The binder covered a surface of a bacterial type II toxin of the RelE/ParE family made up of the end of a helix, the largely nonpolar loop that follows it, the nearby amino terminus and an arginine on a strand.

Target sequence: MRRGVVSKSPQAQLDILDAALFIAEGDPLASDRFVDALTTTFDRLATFPLIGRARPELAPGLRSFPHRTYVIFYRPTPRGVHIVRVLHGARDLPPLLEDL

Starting binder, an 81-residue miniprotein: GLEIKAKNLSEEQKEKLKEVVNEFNKEAEKEGVDAAAIPQPEGNGMIISLKPYGKNVSEEQKKLIDEFAKKLKELVEEVLQ

Predicted complex (target, then binder):
Amino acid sequence: MRRGVVSKSPQAQLDILDAALFIAEGDPLASDRFVDALTTTFDRLATFPLIGRARPELAPGLRSFPHRTYVIFYRPTPRGVHIVRVLHGARDLPPLLEDL
Amino acid sequence: GLEIKAKNLSEEQKEKLKEVVNEFNKEAEKEGVDAAAIPQPEGNGMIISLKPYGKNVSEEQKKLIDEFAKKLKELVEEVLQ
């Protein structure tokens, strides 16, 4: 079974770092498990890019997929997936995504 | 919701199911179905669930999801034969 390619925007990389650091303040091992699980979810999105909800109201081609208390925002690519943002689900999303 | 357990899959069947799920989700989105077939590996098989995106599902969407659940089941069963 071939795996799709996962790429990440610079802001998504910062989002992931921020989430990992926040979790690590409470439990460093939980932070490692979060990053591992997130990576597994990215691989699943790269294989099945249409399992996430289309979000054309937020940006063209954008899709979202929940991951624990976070939401992964991504776009399918010919080889897999491009991760655009990884945001905590309680945040006010429209302002954070306006310039995409 | 619909959950299909496909057990003891060959590598050929796994690849065919990947194609089926991706094509199913493409068609469901085209037809306005607010749900997706979400596969999950399990042992030497796969669990495929048809899940609505939201918690408040309209009666119209319930009917569409039920219709597409039947389609998904038929497509998966065809691969398993």
């Amino acid at each position: 079974m071939r795996r799709g390619v996962v790429s990440k925007s610079p802001q998504a990389q910062l989002d992931i770092l921020d989430a990992a650091l926040f979790i690590a303040e409470g439990d460093p091992l939980a932070s490692d498990r979060f990053v591992d699980a997130l990576t597994t979810t990215f691989d699943r999105l790269a294989t099945f890019p249409l399992i996430g909800r289309a979000r054309p109201e937020l940006a063209p081609g954008l899709r979202s997929f929940p991951h624990r208390t976070y939401v992964i925002f991504y776009r399918p690519t010919p080889r897999g997936v491009h991760i655009v943002r990884v945001l905590h689900g309680a945040r006010d999303l429209p302002p954070l995504l306006e310039d995409l | 919701g619909l959950e299909i357990k496909a057990k003891n899959l060959s590598e050929e069947q796994k690849e065919k199911l990947k194609e089926v799920v991706n094509e199913f989700n493409k068609e469901a989105e085209k037809e306005g179905v607010d749900a997706a077939a979400i596969p999950q590996p399990e042992g030497n098989g796969m669990i495929i669930s048809l899940k609505p995106y939201g918690k408040n599902v309209s009666e119209e969407q319930k009917k569409l999801i039920d219709e597409f659940a039947k389609k998904l089941k038929e497509l998966v069963e065809e691969v398993l034969q």

The binder's first helix lay across the target's Thr47, Phe48 and Leu50, its second strand met Phe48 and Ile51, and its loops reached Gly52 and Arg53. All structures and outcomes here were computed by structure prediction, not measured in an assay. Substitutions always refer to the binder, and each design was built on and compared with the running best.

The first design combined E15V, N25Y and K26Y. Glu15 had grazed the target's Met1 and Arg2, while Asn25 and Lys26 rested on its Leu50. The set was predicted to be strongly deleterious. No reliable binding pose emerged, perhaps because two adjacent tyrosines crowded Leu50.

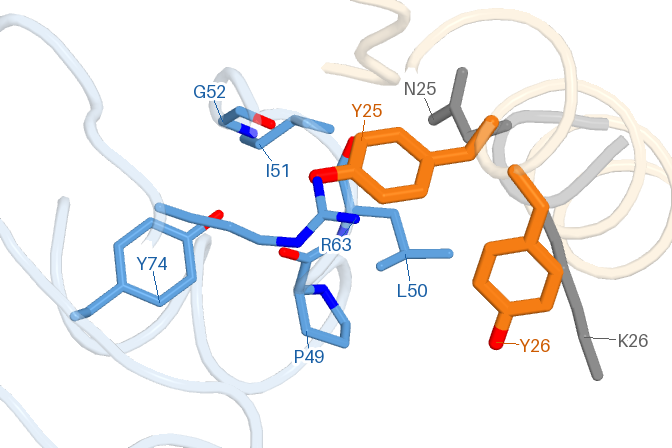
N25Y and K26Y on the earlier design's pose near the target's Leu50, with old side chains gray, new ones orange and target residues blue. Dashes in these pictures mark polar contacts in a single prediction; the description keeps to bonds found in a majority of the models.

Next came N22Q, N25Q and Y53S. Asn22 had hydrogen-bonded to the target's Thr47 backbone and touched Phe48, Asn25 had met Leu50, and Tyr53 had lain against Gly52 and Arg53, hydrogen-bonding to the Gly52 backbone. Predicted affinity was far lower. The model could not place the binder confidently; longer amides may have fitted poorly, and serine offers little of a ring's packing surface.

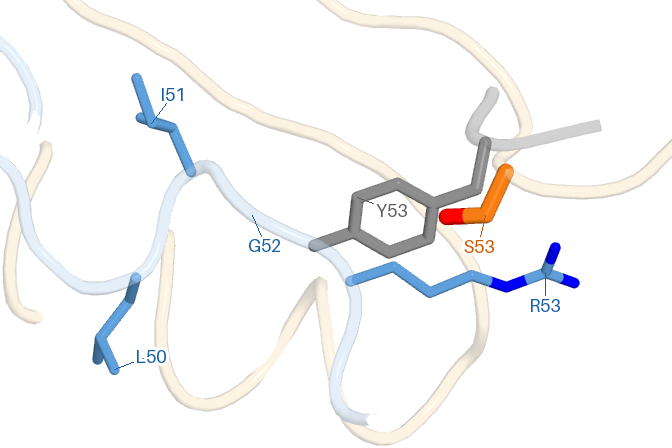
Y53S on the earlier pose, beside the target's Gly52 and Arg53.

Another design carried E29D, Y53F and G54E. Glu29 had formed a salt bridge with the target's Arg63, Tyr53 had its contacts with Gly52 and Arg53, and Gly54 had no steady partner. The modelled interaction got stronger, and this became the running best. Asp29 kept the salt bridge, and Phe53 kept the packing without the hydrogen bond. Glu54 lay against the target's Arg53 and paired with its charge, while the binder's Asp34 lost its bridge to that arginine and Lys18 lost touch with Thr47. The new acid plausibly helped, though it was not tested alone.

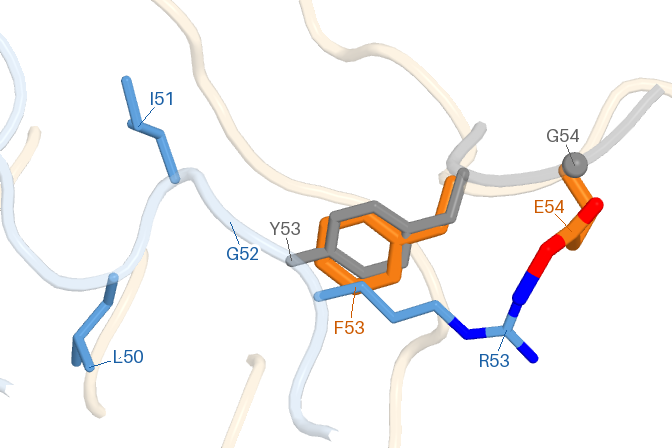
Y53F and G54E with the target's Gly52 and Arg53.

D29L and F53L then replaced the acid paired with the target's Arg63 and the ring on its Gly52 and Arg53. They were predicted to be highly deleterious. The complex had no dependable pose. Leucine has neither a charge nor a flat face, so either loss could have been responsible.

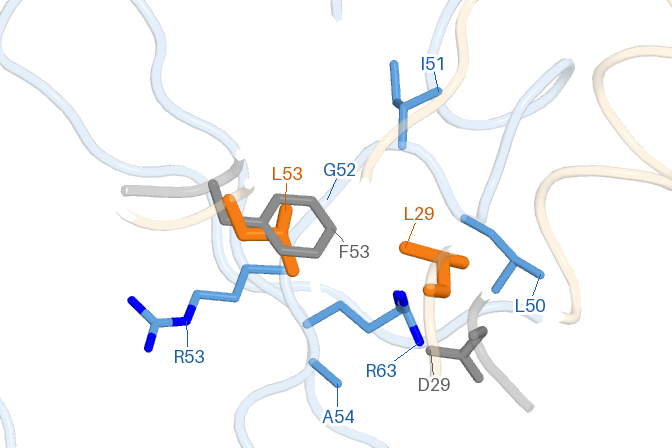
F53L and D29L on the earlier pose, near the target's Gly52, Arg53 and Arg63.

K14L and K18Q altered the first helix, where Lys14 now had no steady contact and Lys18 touched the target's Phe48. Predicted affinity was higher, and both were carried forward. Gln18 packed against Met1, Thr47 and Phe48 and hydrogen-bonded to the backbones of Arg2 and Thr47. Leu14 only brushed Met1, which the binder's Met46 also reached. An amide can both donate and accept hydrogen bonds, making glutamine the likelier contributor.

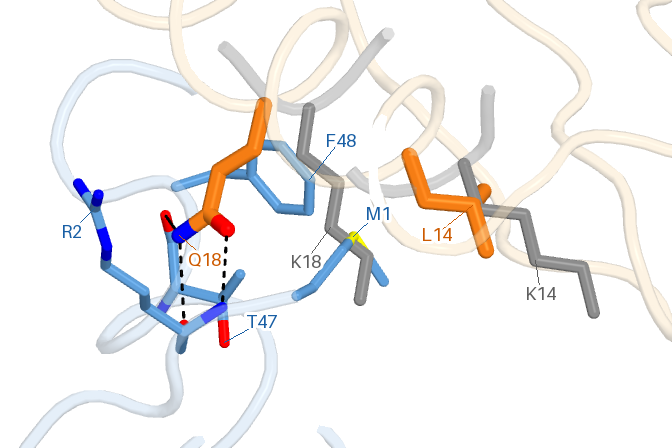
K18Q and K14L with the target's Met1, Arg2, Thr47 and Phe48.

The following design paired Q18K with Q40L. Gln18 had made those two backbone hydrogen bonds, whereas Gln40 had barely reached the target's Arg44. The modelled interaction got much weaker. No convincing pose was found, possibly because lysine could not reproduce the amide's bonds, although earlier designs had docked with lysine here.

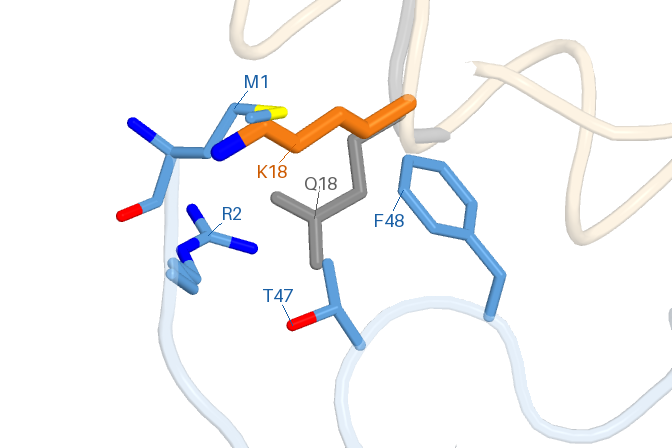
Q18K on the earlier pose, near the target's Arg2 and Thr47.

Q18D, N22M and F53D replaced both amides bonded to the target's Thr47 backbone, along with the ring on its Gly52 and Arg53. Predicted affinity fell sharply. The binder's placement became uncertain. Neither aspartate nor methionine has an amide's donor group, but the ring's removal could equally have mattered.

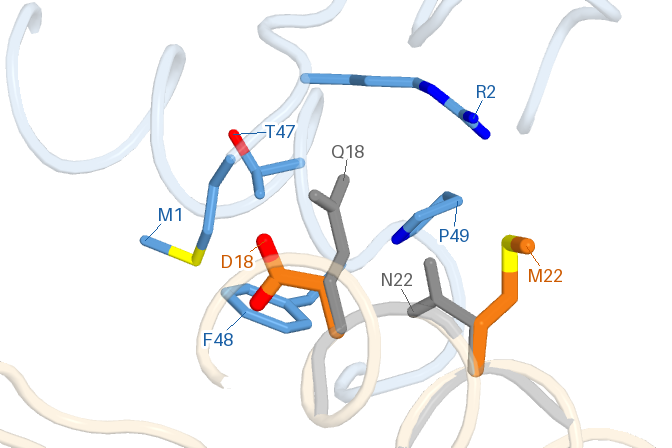
Q18D and N22M on the earlier pose, beside the target's Thr47 and Phe48.

E15D, N22M and F53Q were tried together. Glu15 had packed against the target's Met1, Asn22 against Thr47 and Phe48, and Phe53 against Gly52 and Arg53. The combination was predicted to be severely deleterious. Again there was no trustworthy pose, suggesting a need for the Asn22 hydrogen bond, the aromatic ring or both.

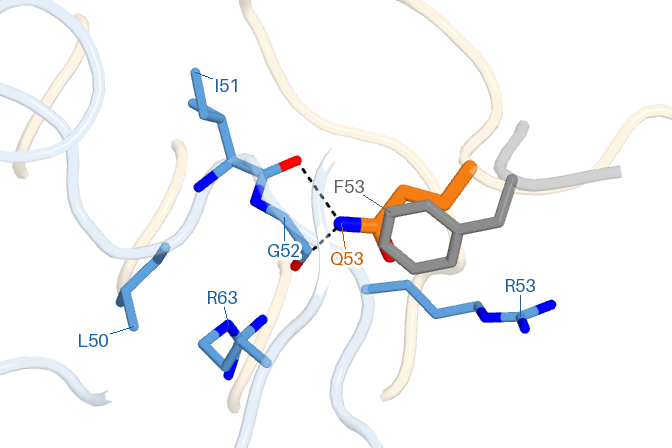
F53Q with the target's Gly52 and Arg53.

In the design with E19Y, N25H and E54Q, the outgoing Glu19 and Glu54 had formed salt bridges with the target's Arg2 and Arg53 respectively, and Asn25 had touched Leu50. The modelled interaction got weaker. Tyr19 found no steady partner, and Gln54 still touched Arg53 but without charge pairing. His25 reached both Leu50 and Ile51, Asp34 regained its bridge to Arg53, and Met46 met Phe48, but Asn22 lost its hold on Thr47 and Phe48. The lost polar contacts probably outweighed the gains.

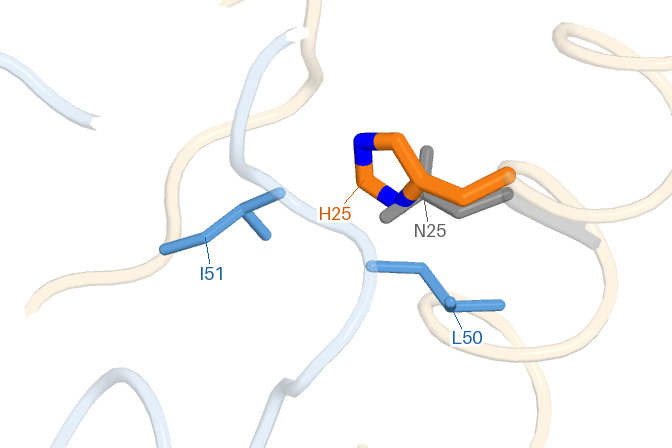
N25H with the target's Leu50 and Ile51.

K26I, D29Q and Q40D followed. Lys26 had lain on the target's Leu50, Asp29 had paired with Arg63, and Gln40 had skimmed Arg44. Predicted affinity was much lower. No pose could be assigned with confidence. As with D29L, the charge facing Arg63 had been removed, a plausible shared cause.

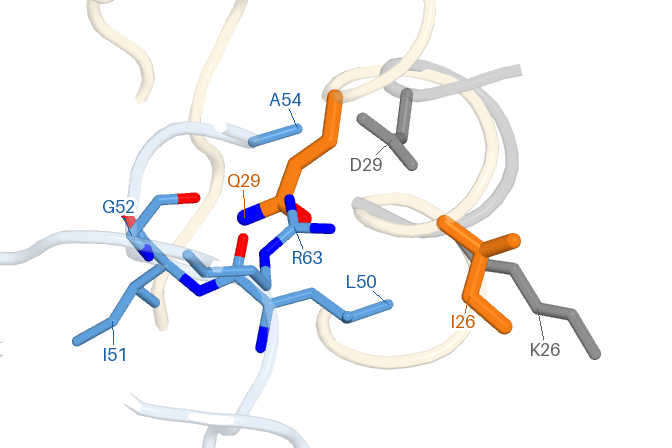
D29Q and K26I on the earlier pose, near the target's Leu50 and Arg63.

E15N, N22L and A37V changed, respectively, a contact with the target's Met1, a hydrogen-bond partner of Thr47 and a marginal contact with Ile51. The modelled interaction got far weaker. Leu22 still packed against Phe48 but lacked the hydrogen bond. Asn15 and Val37 only grazed their partners, and Asn25 left Leu50, although Leu14 settled onto Met1. Leucine is close to asparagine in size, so shape alone may not have sufficed at position 22.

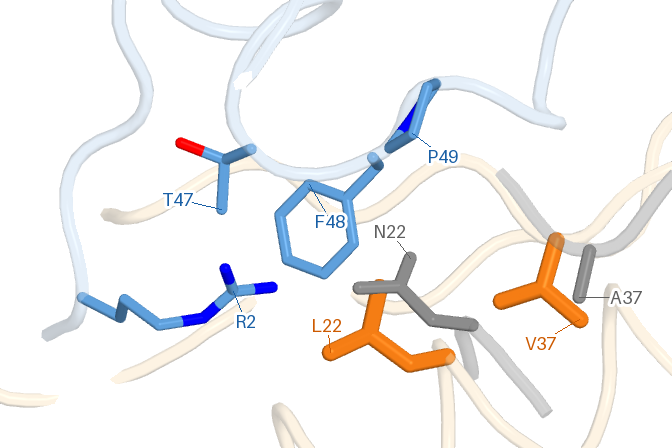
N22L and A37V, with the target's Thr47 and Phe48 drawn.

A28L, Q40L and P41V came next. Ala28 had no steady target contact, Gln40 had been at the edge of the target's Arg44, and Pro41 had rested on Met1. The set was predicted to be beneficial and became the running best. Val41 touched both Met1 and Phe48, while Leu28 stayed off the target and Leu40 barely met Arg44. The binder's Asp34 bridged to Arg53, and its Met46 lost contact with Met1. Valine suits both a strand and a nonpolar patch, which may explain the gain. The acceptance of Q40L here also pointed toward Q18K as the problem in their earlier pairing.

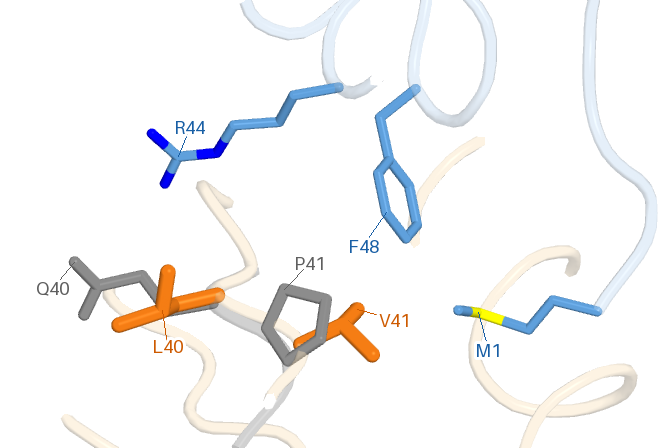
P41V and Q40L with the target's Met1, Arg44 and Phe48.

Another design introduced E11Y, N25D and M46I. Glu11 had hydrogen-bonded to the target's Met1 backbone, Asn25 had contacted Leu50, and Met46 had brushed Met1 and Phe48. Predicted affinity dropped steeply. The model offered no secure pose; a charge beside nonpolar Leu50, or loss of the Glu11 bond, may have been costly.

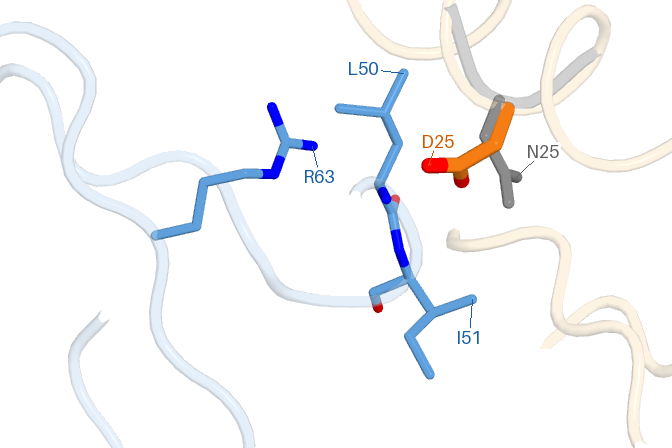
N25D on the earlier pose, near the target's Leu50 and Ile51.

Q18Y, N22V and P39F replaced three residues around the target's Phe48. Gln18 and Asn22 also bonded to Thr47, and the backbone of Pro39 now hydrogen-bonded to Arg44. The substitutions were predicted to be strongly deleterious. The pose was unresolved, perhaps because two bulky rings were added while both amides were removed.

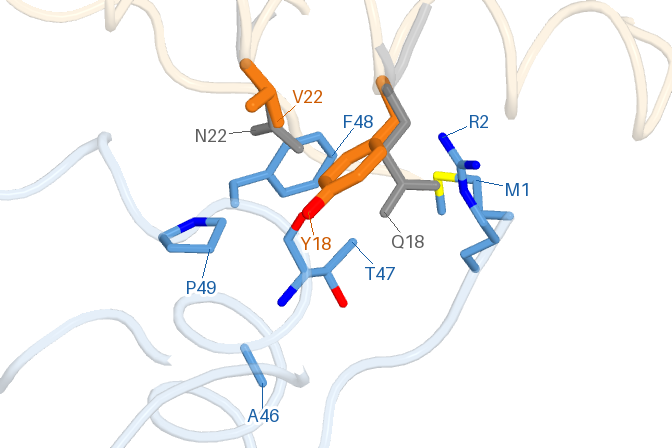
Q18Y and N22V on the earlier pose, beside the target's Thr47 and Phe48.

N22Y, D29E and P39E changed the partners of the target's Thr47, Arg63 and Arg44, respectively; Asn22 and Pro39 had also flanked Phe48. The modelled interaction got much weaker. No reliable pose remained. Since Glu29 had paired with Arg63 in the starting binder, the bulk or charge added near Phe48 was the likelier cause.

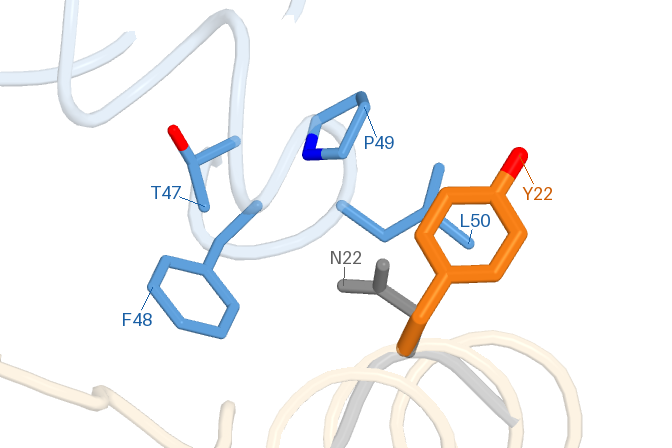
N22Y on the earlier pose, near the target's Thr47 and Phe48.

E11G, Q18N and A36P were also combined. Glu11 had bonded to the target's Met1 backbone, Gln18 to the backbones of Arg2 and Thr47, and Ala36 had rested on Ile51. Predicted affinity was far lower. Pro36 kept its contact, but Gly11 had no steady partner and Asn18 retained only Phe48. The binder's Asn25, Asp34 and Val41 lost Leu50, Arg53 and Met1, respectively. Asparagine, one methylene shorter than glutamine, probably could not span the two backbone sites.

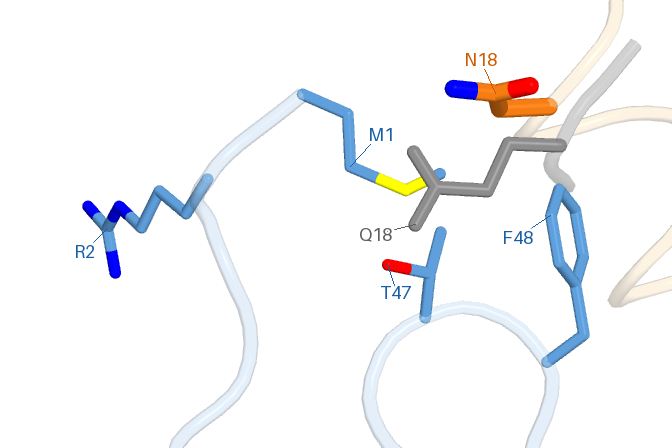
Q18N with the target's Met1, Arg2, Thr47 and Phe48.

The best design overall carried K14L, K18Q, A28L, E29D, Q40L, P41V, Y53F and G54E. Its interface was confidently modelled, and its predicted affinity was far higher than that of the starting binder.

Final binder: GLEIKAKNLSEEQLEKLQEVVNEFNKELDKEGVDAAAIPLVEGNGMIISLKPFEKNVSEEQKKLIDEFAKKLKELVEEVLQ

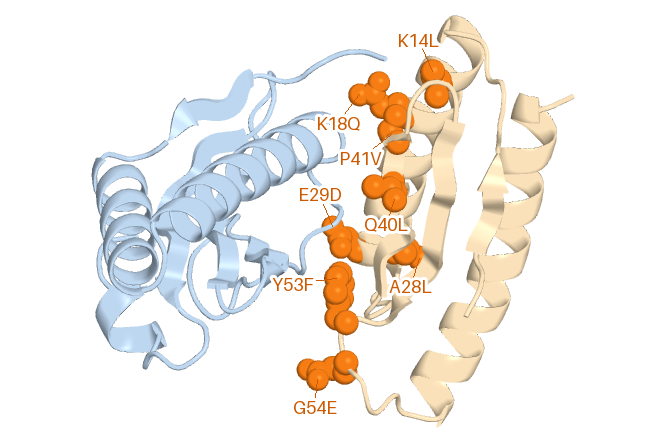
The final complex, with the target pale blue, the binder pale orange and side chains that differ from the start as orange spheres.

Because substitutions always came in groups, preferences at single positions remain inferences. The predictions favored a binder that paired close nonpolar packing with polar groups of the right reach. Gln18 and Asn22 bonded to the target's backbone at Arg2 and Thr47, with Glu11 doing so at Met1. The binder's Val21, Pro39 and Val41 enclosed the target's Phe48, while Asn25 and Lys26 covered Leu50 and Ala36 covered Ile51. An acid at binder position 29 faced the target's Arg63, and an aromatic ring at 53, with acids at 34 and 54, engaged its Gly52 and Arg53. The predictions disfavored designs that replaced Gln18 or Asn22, even with the other amide, neutralized the acids at 29 or 54, put bulk or negative charge at 25, or gave up the ring at 53.